Mutating a nanobody against a Pasteurellaceae outer membrane protein

The surface that this nanobody covers is a largely helical patch on an outer membrane protein from Pasteurellaceae, where aromatic and aliphatic side chains lie among polar and charged ones. All structures and outcomes described here are computed predictions, and none comes from an experiment.

Target sequence: MKNVMKSVSLAIIAAAFASQAMANPFEKRIEANISNEHHQDFNVEANQYQALKTQLNAKLAQLSQAANMNTFNTLAAEAKELAQQTKSAAESETFNYGSHQDTLRAELGVNYANWKLNNLIGSLDAAVATDSVAAAKDMVVSHI

Starting nanobody: EVQLVESGGGLVQAGGSLRLSCVASGIIDDGHMLAWYRQPPGNERDWVATIKDGYTAYADSVKGRFTVSRDNAKNTLYLQMNSLEPEDTATYYCWDYDNDIWGQGTLVTVSS

Folding the sequences together gives this model.
């Protein structure tokens, strides 16, 4: 919960998690993603990328609370669009760090982010085809 | 304080194999991005391989020959190096991206 409060500590995220234990797999994965930020290596893109990632994580928190497939599918479509925008922001990063080593580190961060986002998008597409919100959530949680 | 120690380097003939180990003296979170880099004599460090969760990636020059893996119970990162070539001669370093710490390196020499 504390790491969610640092990056996505807007009232919506804080309120979404305020009454729940940290045992929810979605919440654990969202918190881990926030705490494992690598964008310090590309500051200009970090603001755009970070803002989109914050919005995506807030949407995934809403998705974790969906009670039926209609609500889940609506939130999943919104999460997919945010994931695609986040991927585009990461891919548009131009690295100019002055050292070969720092450039390589920044490229690793972007490549990992894209791998994660592609997997998440694929899981959202698969989850909307199920007829159980619990099964749909299980399909997505491992890719957050 | 976490420290990383590489081992397993040595002299090997071209076509041979080696497995490098990198042992952490403290706890490394399972989600940390870990990497192998190498520094050929007289050159800068170059990236070799990365692992984080289920993600692995390799430099083009080592794809199909090298495999990175980790054993979280032992806090150990591995690099299996097969079909070694003289151009693989370098000091190999492990790196924890999240803590920004490096090992001291282990030398691999591949003779023709």
């Amino acid at each position: 919960m504390k790491n969610v409060m640092k990056s996505v500590s807007l009232a919506i995220i804080a309120a979404a998690f305020a009454s729940q234990a940290m045992a929810n797999p979605f919440e654990k994965r969202i918190e881990a993603n926030i705490s494992n930020e690598h964008h310090q290596d590309f500051n200009v893109e970090a603001n755009q990328y970070q803002a989109l990632k914050t919005q995506l994580n807030a949407k995934l928190a809403q998705l974790s609370q969906a009670a039926n497939m209609n609500t889940f599918n609506t939130l999943a479509a919104e999460a997919k669009e945010l994931a695609q925008q986040t991927k585009s922001a990461a891919e548009s990063e131009t690295f100019n760090y002055g050292s070969h080593q720092d450039t390589l580190r920044a490229e690793l961060g972007v490549n990992y982010a894209n791998w994660k986002l592609n997997n998440l998008i694929g899981s959202l597409d698969a989850a909307v085809a199920t007829d159980s919100v619990a099964a749909a959530k299980d399909m997505v949680v491992s890719h957050i | 304080e976490v420290q990383l120690v590489e081992s397993g380097g040595g002299l090997v003939q071209a076509g041979g194999s080696l497995r490098l180990s990198c042992v952490a003296s403290g706890i490394i979170d399972d989600g940390h991005m870990l990497a192998w880099y190498r520094q050929p004599p007289g050159n800068e460090r170059d990236w070799v391989a990365t692992i984080k969760d289920g993600y692995t990636a390799y430099a083009d020059s080592v794809k199909g020959r090298f495999t990175v893996s980790r054993d979280n119970a032992k806090n150990t990162l591995y690099l299996q190096m097969n079909s070694l070539e003289p151009e693989d001669t370098a000091t190999y370093y492990c790196w924890d991206y999240d803590n920004d710490i490096w090992g001291q390196g282990t030398l691999v020499t591949v003779s023709s």

Residues are numbered sequentially along each chain, without an antibody numbering scheme. At the outset, the binder's CDR1 and CDR2 loops meet target Y112, with CDR2 also reaching W115. CDR3 lies against target H38 and R105, and the framework covers H100, Q101 and L108. All mutations are in the binder. Each mutant is built from and compared with the current lead, the best design up to that point.

1. What happens when D98N removes a negative charge from CDR3, where the aspartate only grazes target N36 and H38? Predicted binding is essentially unchanged, and the starting design remains the current lead. The asparagine just brushes target H39. Neither side chain engages the surface much, which probably explains why the charge matters so little.

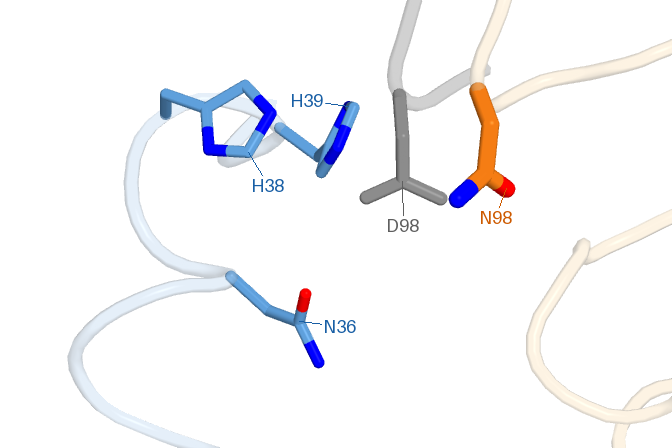
D98N is shown near target N36, H38 and H39, with the old side chain gray, the new one orange and target residues blue. Each close-up shows one of several predicted models, with close polar atoms joined by dashes; the description keeps to bonds found in a majority of the models.

2. How does M33W fare in CDR1, where the methionine rests against target Y112? It is predicted to strengthen binding and becomes the current lead. The tryptophan keeps Y112, adds target P25, L108 and G109, and hydrogen-bonds to the backbone of A23. The binder repositions, bringing its W47 to target L104, D53 to W115 and Y97 to P25, while giving up the salt bridge from its D100 to R105 and the contact from its W102 to Q101. The broad indole ring probably buries enough nonpolar surface to outweigh those losses.

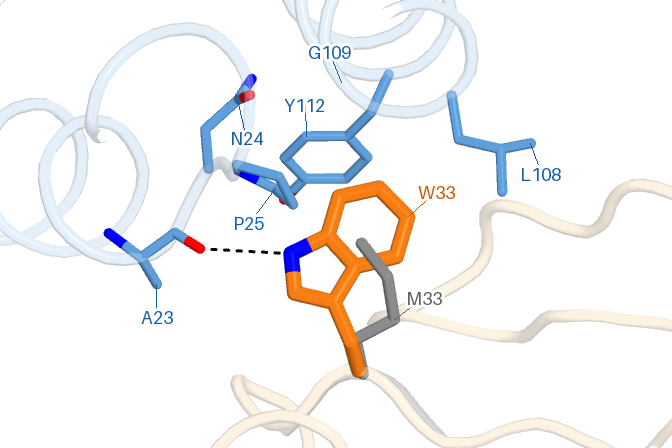
M33W is shown with target A23, P25, L108 and Y112, the old binder overlaid on the new pose.

3. What comes of pairing Y55W in CDR2 with Y97F in CDR3? Binder Y55 lies against target N111, Y112 and W115, and binder Y97 against P25. The pair outperforms the current lead in silico and takes its place. W55 extends to target L108 and F97 adds N24 and K28, although binder D53 loses W115. Wider ring contacts may explain the gain, but neither mutation can be credited alone.

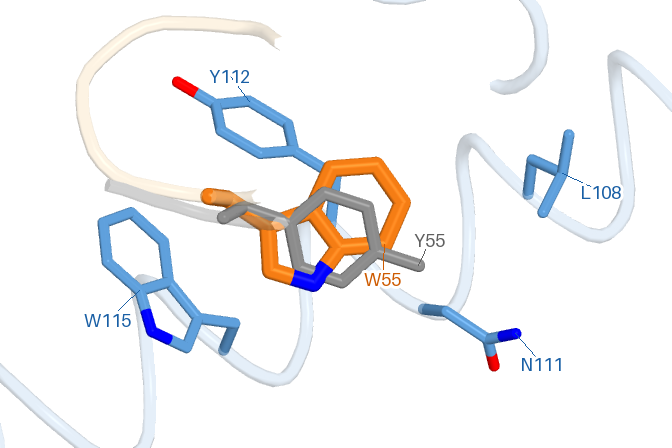
Y55W is shown with target L108, N111, Y112 and W115.

4. What about K52P with F97N, given that the CDR2 lysine sits against target Y112 and the CDR3 phenylalanine against N24, P25 and K28? This mutant is expected to reduce affinity sharply and is dropped. P52 still touches Y112, while N97 keeps P25 and forms hydrogen bonds involving backbone atoms with target A23 and K28. Proline may distort CDR2, or the new bonds may be a poor exchange for an aromatic ring. The two effects cannot be separated here.

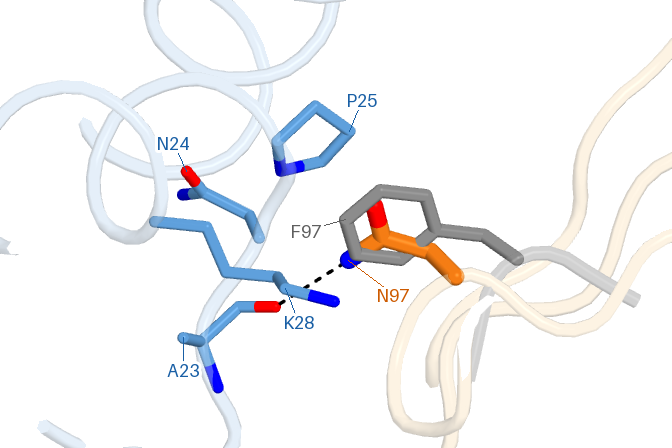
F97N is shown with target A23, N24, P25 and K28.

5. How does F97W alone affect that same contact with target N24, P25 and K28? It performs about as well as the current lead in silico and is not adopted. The tryptophan keeps P25 and K28 and exchanges N24 for R105, while binder W33 regains its hydrogen bond to the A23 backbone. In this arrangement, either ring appears to serve.

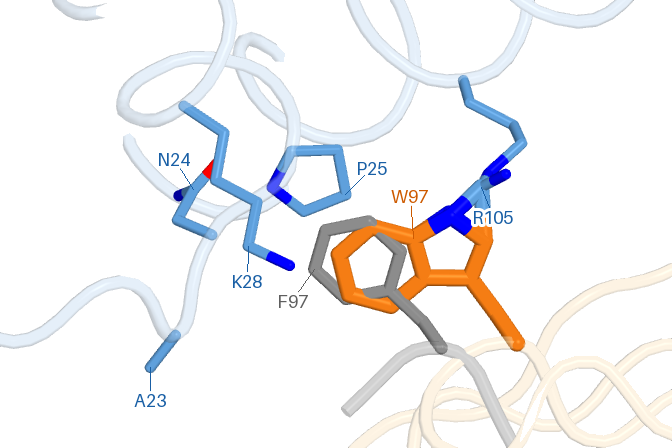
F97W is shown with target A23, N24, P25, K28 and R105.

6. What follows from combining G31S in CDR1 with G54D, W55L and A57S in CDR2? Binder W55 spans target L108, N111, Y112 and W115, whereas G31, G54 and A57 only skim M22, W115 and L108, respectively. The combination is predicted to weaken binding, so the current lead stays. L55 retains only Y112 and W115, D54 meets W115, and both serines remain marginal. As the binder shifts, its T50 and D53 gain contacts, but its W33 and F97 leave target P25 and its W95 leaves R105. Losing the ring at 55 is one plausible cause among several.

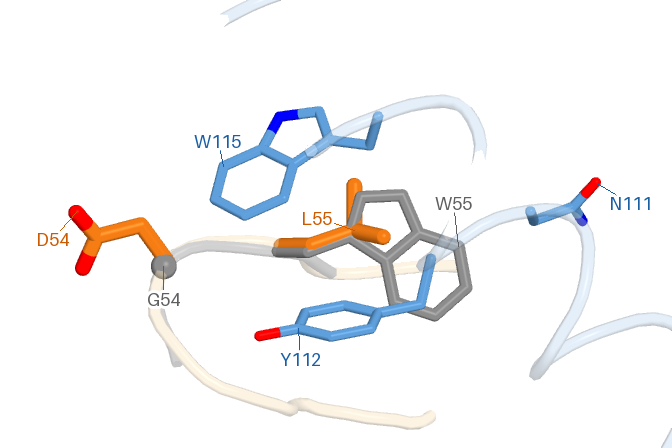
W55L and G54D are shown with target N111, Y112 and W115, the old binder overlaid on the new pose.

7. What does A57M do where the alanine hardly reaches target L108? It underperforms in silico and is set aside. The methionine lies against L108 and N111, binder Y37 gains a hydrogen bond to target Q101, and binder W33 touches and hydrogen-bonds to A23. These added contacts do not explain the decline.

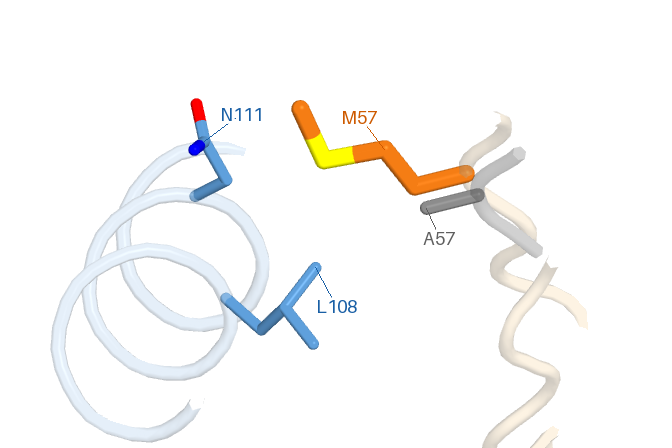
A57M is shown with target L108 and N111.

8. What is the effect of D53R, a charge reversal at a CDR2 residue that hydrogen-bonds to target Y112? It is expected to reduce affinity and is not kept. The hydrogen bond disappears, and the arginine sits close to target R29 and K116, both positive. Repulsion and the missing bond probably outweigh a new contact between binder F97 and target R105.

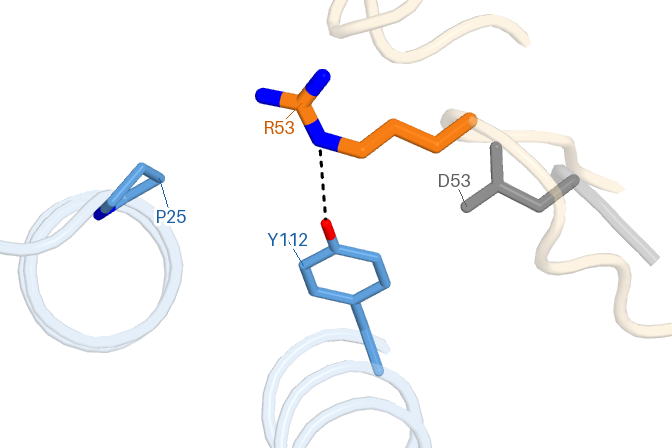
D53R is shown with target P25 and Y112.

9. How do W33S and K52F fare together? Binder W33 covers target N24, P25, L108 and Y112, and binder K52 also leans on Y112. The mutant is predicted to weaken binding greatly and is discarded. No reliable binding arrangement emerges, so new contacts cannot be read. Serine offers little of the tryptophan's surface, which is a likely cost, but the lysine's replacement may matter as much.

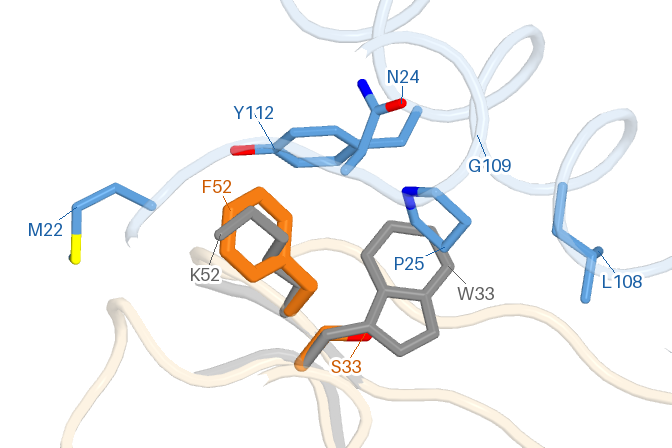
W33S and K52F are overlaid on the earlier pose, with target P25, L108 and Y112 among the residues drawn.

10. What happens with T50R, K52A and D53N in CDR2, plus W95F in CDR3? Binder T50 grazes target L108, K52 and D53 engage Y112, and W95 lies against R105. The mutant underperforms badly in silico, leaving the current lead in place. Its position on the target is too uncertain to interpret. Disturbing these partners of Y112 or placing arginine beside a leucine could be responsible, but no mutation is isolated.

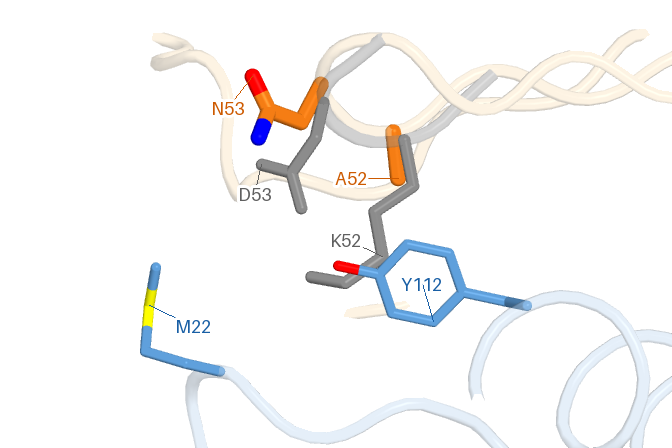
D53N and K52A are overlaid on the earlier pose, with target M22 and Y112.

11. What does K52E do by itself to the lysine's contact with target Y112? It is expected to reduce affinity severely and is not carried forward. Again the binder has no dependable placement, and this time one mutation accounts for it. Lysine can lay its long chain and positive tip against an aromatic ring, whereas glutamate is shorter and adds negative charge beside binder D53. A need for lysine here would also fit the mutants containing proline, phenylalanine and alanine at 52.

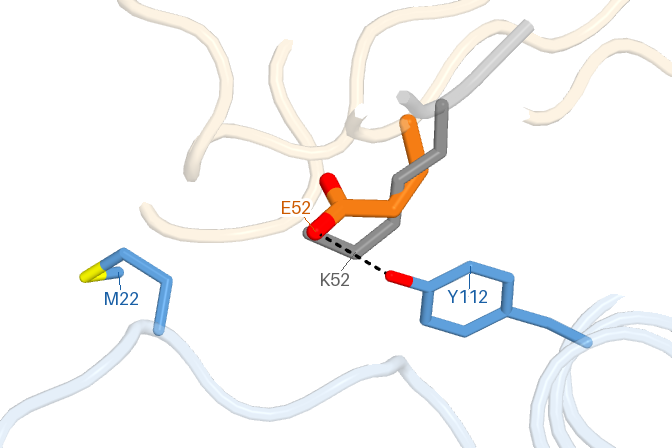
K52E is shown with target M22 and Y112.

12. What if G31P and G54N replace the glycines that lightly touch target M22 and W115, respectively? The pair is predicted to weaken binding and is dropped. P31 makes no lasting contact, while N54 settles against W115. The contacts offer little explanation, though either loop may depend on backbone angles that glycine adopts most easily.

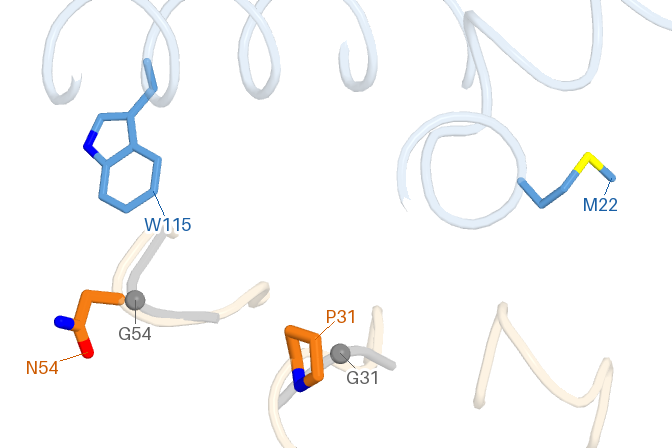
G54N and G31P are shown with target M22 and W115.

13. How does D29F in CDR1 combine with A57N, when the aspartate has no persistent target contact and the alanine only skims target L108? This mutant underperforms the current lead by a wide margin in silico and is set aside. F29 stays off the target, N57 meets L108, and binder Y37 touches target Q101. An exposed phenylalanine or a polar amide against leucine could be unfavorable, but the contacts do not account for so large a drop.

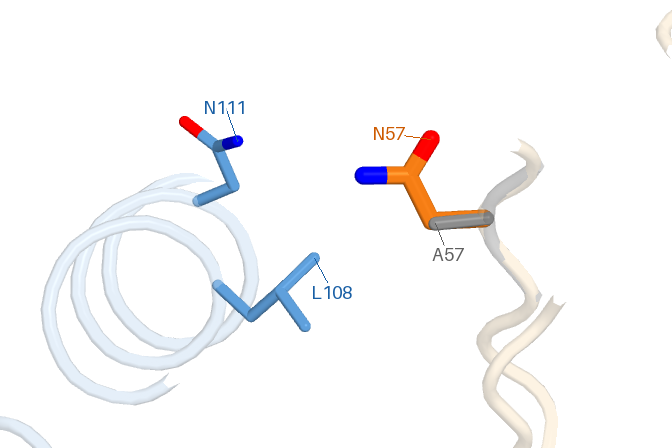
A57N is shown with target L108 and N111, the old binder overlaid on the new pose.

14. What results from W55F, A57M, F97W and D100R together? Binder W55 covers target L108, N111, Y112 and W115, and A57 grazes L108. In CDR3, F97 meets target N24, P25 and K28, while D100 has no regular partner. The mutant is expected to enhance affinity and becomes the current lead. F55 keeps its neighbors except L108, M57 covers L108 and N111, W97 moves to F42 and R105, and R100 forms a salt bridge with target D41. The binder resettles, with its W33 trading P25 for F42, its Y37 hydrogen-bonding to Q101 and its T50 meeting L108, while its W47 leaves L108 and its W95 leaves R105. Since neither A57M nor F97W helped alone, context seems important. Perhaps the smaller ring at 55 makes room for methionine, but the credit belongs to the set.

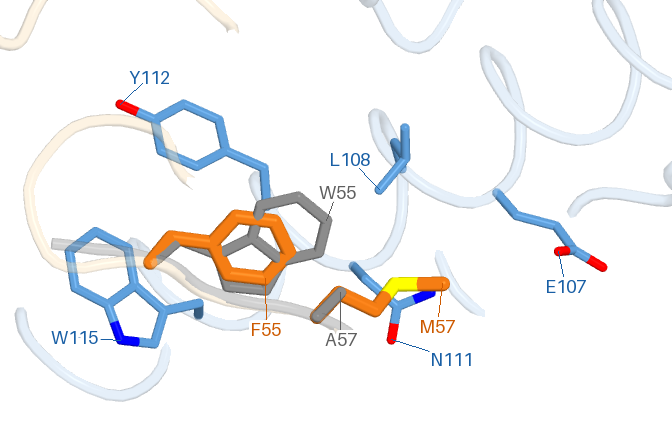
W55F and A57M are shown with target E107, L108, N111, Y112 and W115, the old binder overlaid on the new pose.

15. What about W33F, G54R, F55R and D98E? Binder W33 hydrogen-bonds to target Q40 and touches F42, L108 and Y112, and binder F55 lies against N111, Y112 and W115. G54 brushes target W115, and D98 brushes H39 and Q40. The mutant is predicted to weaken binding drastically and is discarded. It cannot be placed on the target with any certainty. Phenylalanine lacks the indole's hydrogen-bond donor, and the arginines bring charge to an aromatic patch, so several causes are plausible.

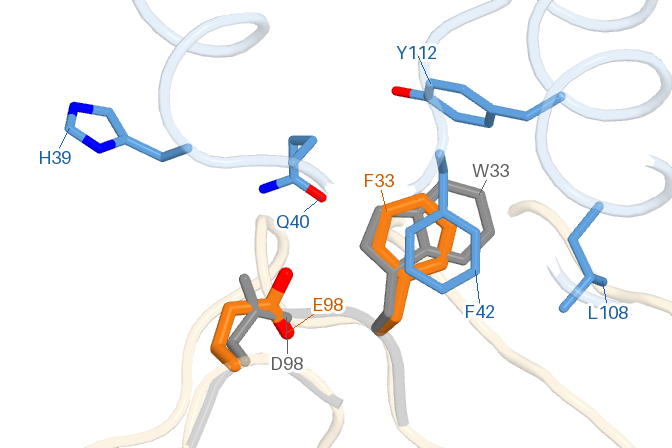
W33F and D98E are overlaid on the earlier pose, with target H39, Q40, F42, L108 and Y112.

16. How does R100Y affect a position that forms a salt bridge with target D41? Expected affinity stays about level, and the current lead keeps its arginine. The tyrosine hydrogen-bonds to D41, suggesting that a neutral donor can stand in for the positive charge.

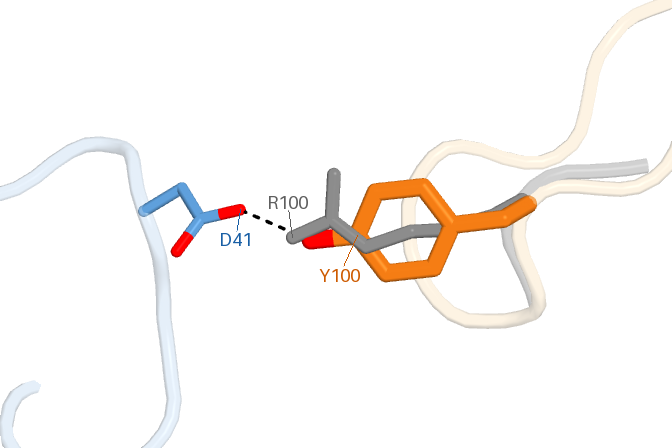
R100Y is shown with target D41.

17. What does T50M do where the threonine rests against target L108? It is expected to reduce affinity substantially and is not adopted. The methionine still touches L108, but the binder moves. Its W47 and W97 gain L108, while its W33 and W97 both lose target F42. The longer side chain probably wedges the binder away from its previous fit.

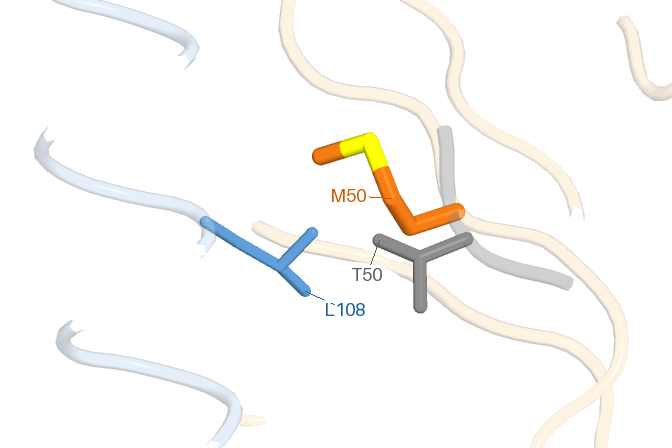
T50M is shown with target L108.

18. What happens when F55A removes the ring lying against target N111, Y112 and W115? The mutant underperforms heavily in silico, and the current lead stands. Alanine still touches Y112 and W115 but loses N111. The binder shifts, breaking its Y37 hydrogen bond to target Q101, its W97 contact with F42 and its R100 salt bridge with D41. The ring therefore seems to steady the wider interface.

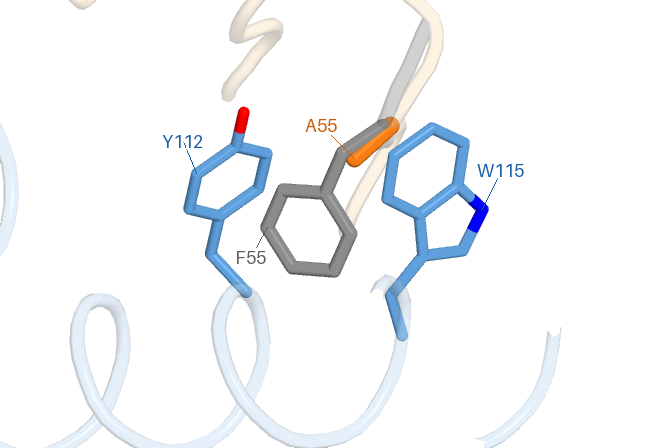
F55A is shown with target Y112 and W115, the old binder overlaid on the new pose.

The best design overall is mutant 14, which differs from the start by M33W, Y55F, A57M, Y97W and D100R. It far outperforms the starting nanobody in silico, and its interface is modelled with confidence.

Final nanobody: EVQLVESGGGLVQAGGSLRLSCVASGIIDDGHWLAWYRQPPGNERDWVATIKDGFTMYADSVKGRFTVSRDNAKNTLYLQMNSLEPEDTATYYCWDWDNRIWGQGTLVTVSS

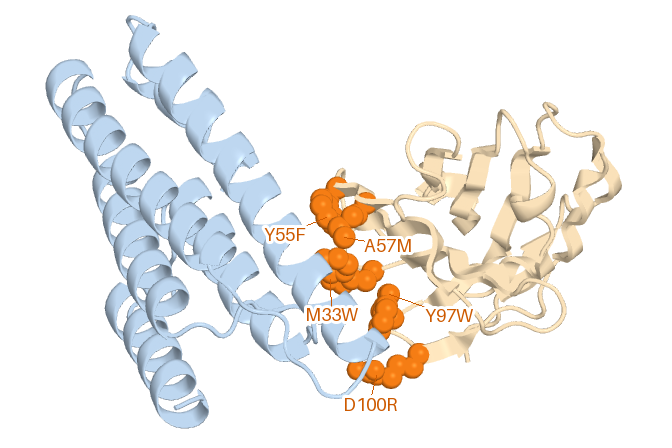
The whole final complex is shown with the target pale blue, the binder pale orange and the side chains that differ from the start as orange spheres.

For this target, the predictions favor aromatic coverage of F42, L108, Y112 and W115, supported by polar contacts. In the binder, that means tryptophan at 33 to span target F42, L108 and Y112 and hydrogen-bond to Q40, an aromatic ring at 55 against N111, Y112 and W115, and another at 97, where tryptophan meets F42 and R105. Binder K52 and D53 are best kept beside target Y112, with a compact threonine at 50 against L108. Binder position 100 can offer either arginine or tyrosine to target D41, while framework Y37 and W47 meet Q101 and L104. Methionine at 57 is favored only as part of the final combination.

The predictions argue against glutamate at binder position 52, arginine at 53 near the target's positive residues, a long side chain at 50 and a very small one at 55. Replacing the glycines at 31 and 54 also looks risky, though neither was changed alone. Added contacts do not by themselves ensure stronger predicted binding.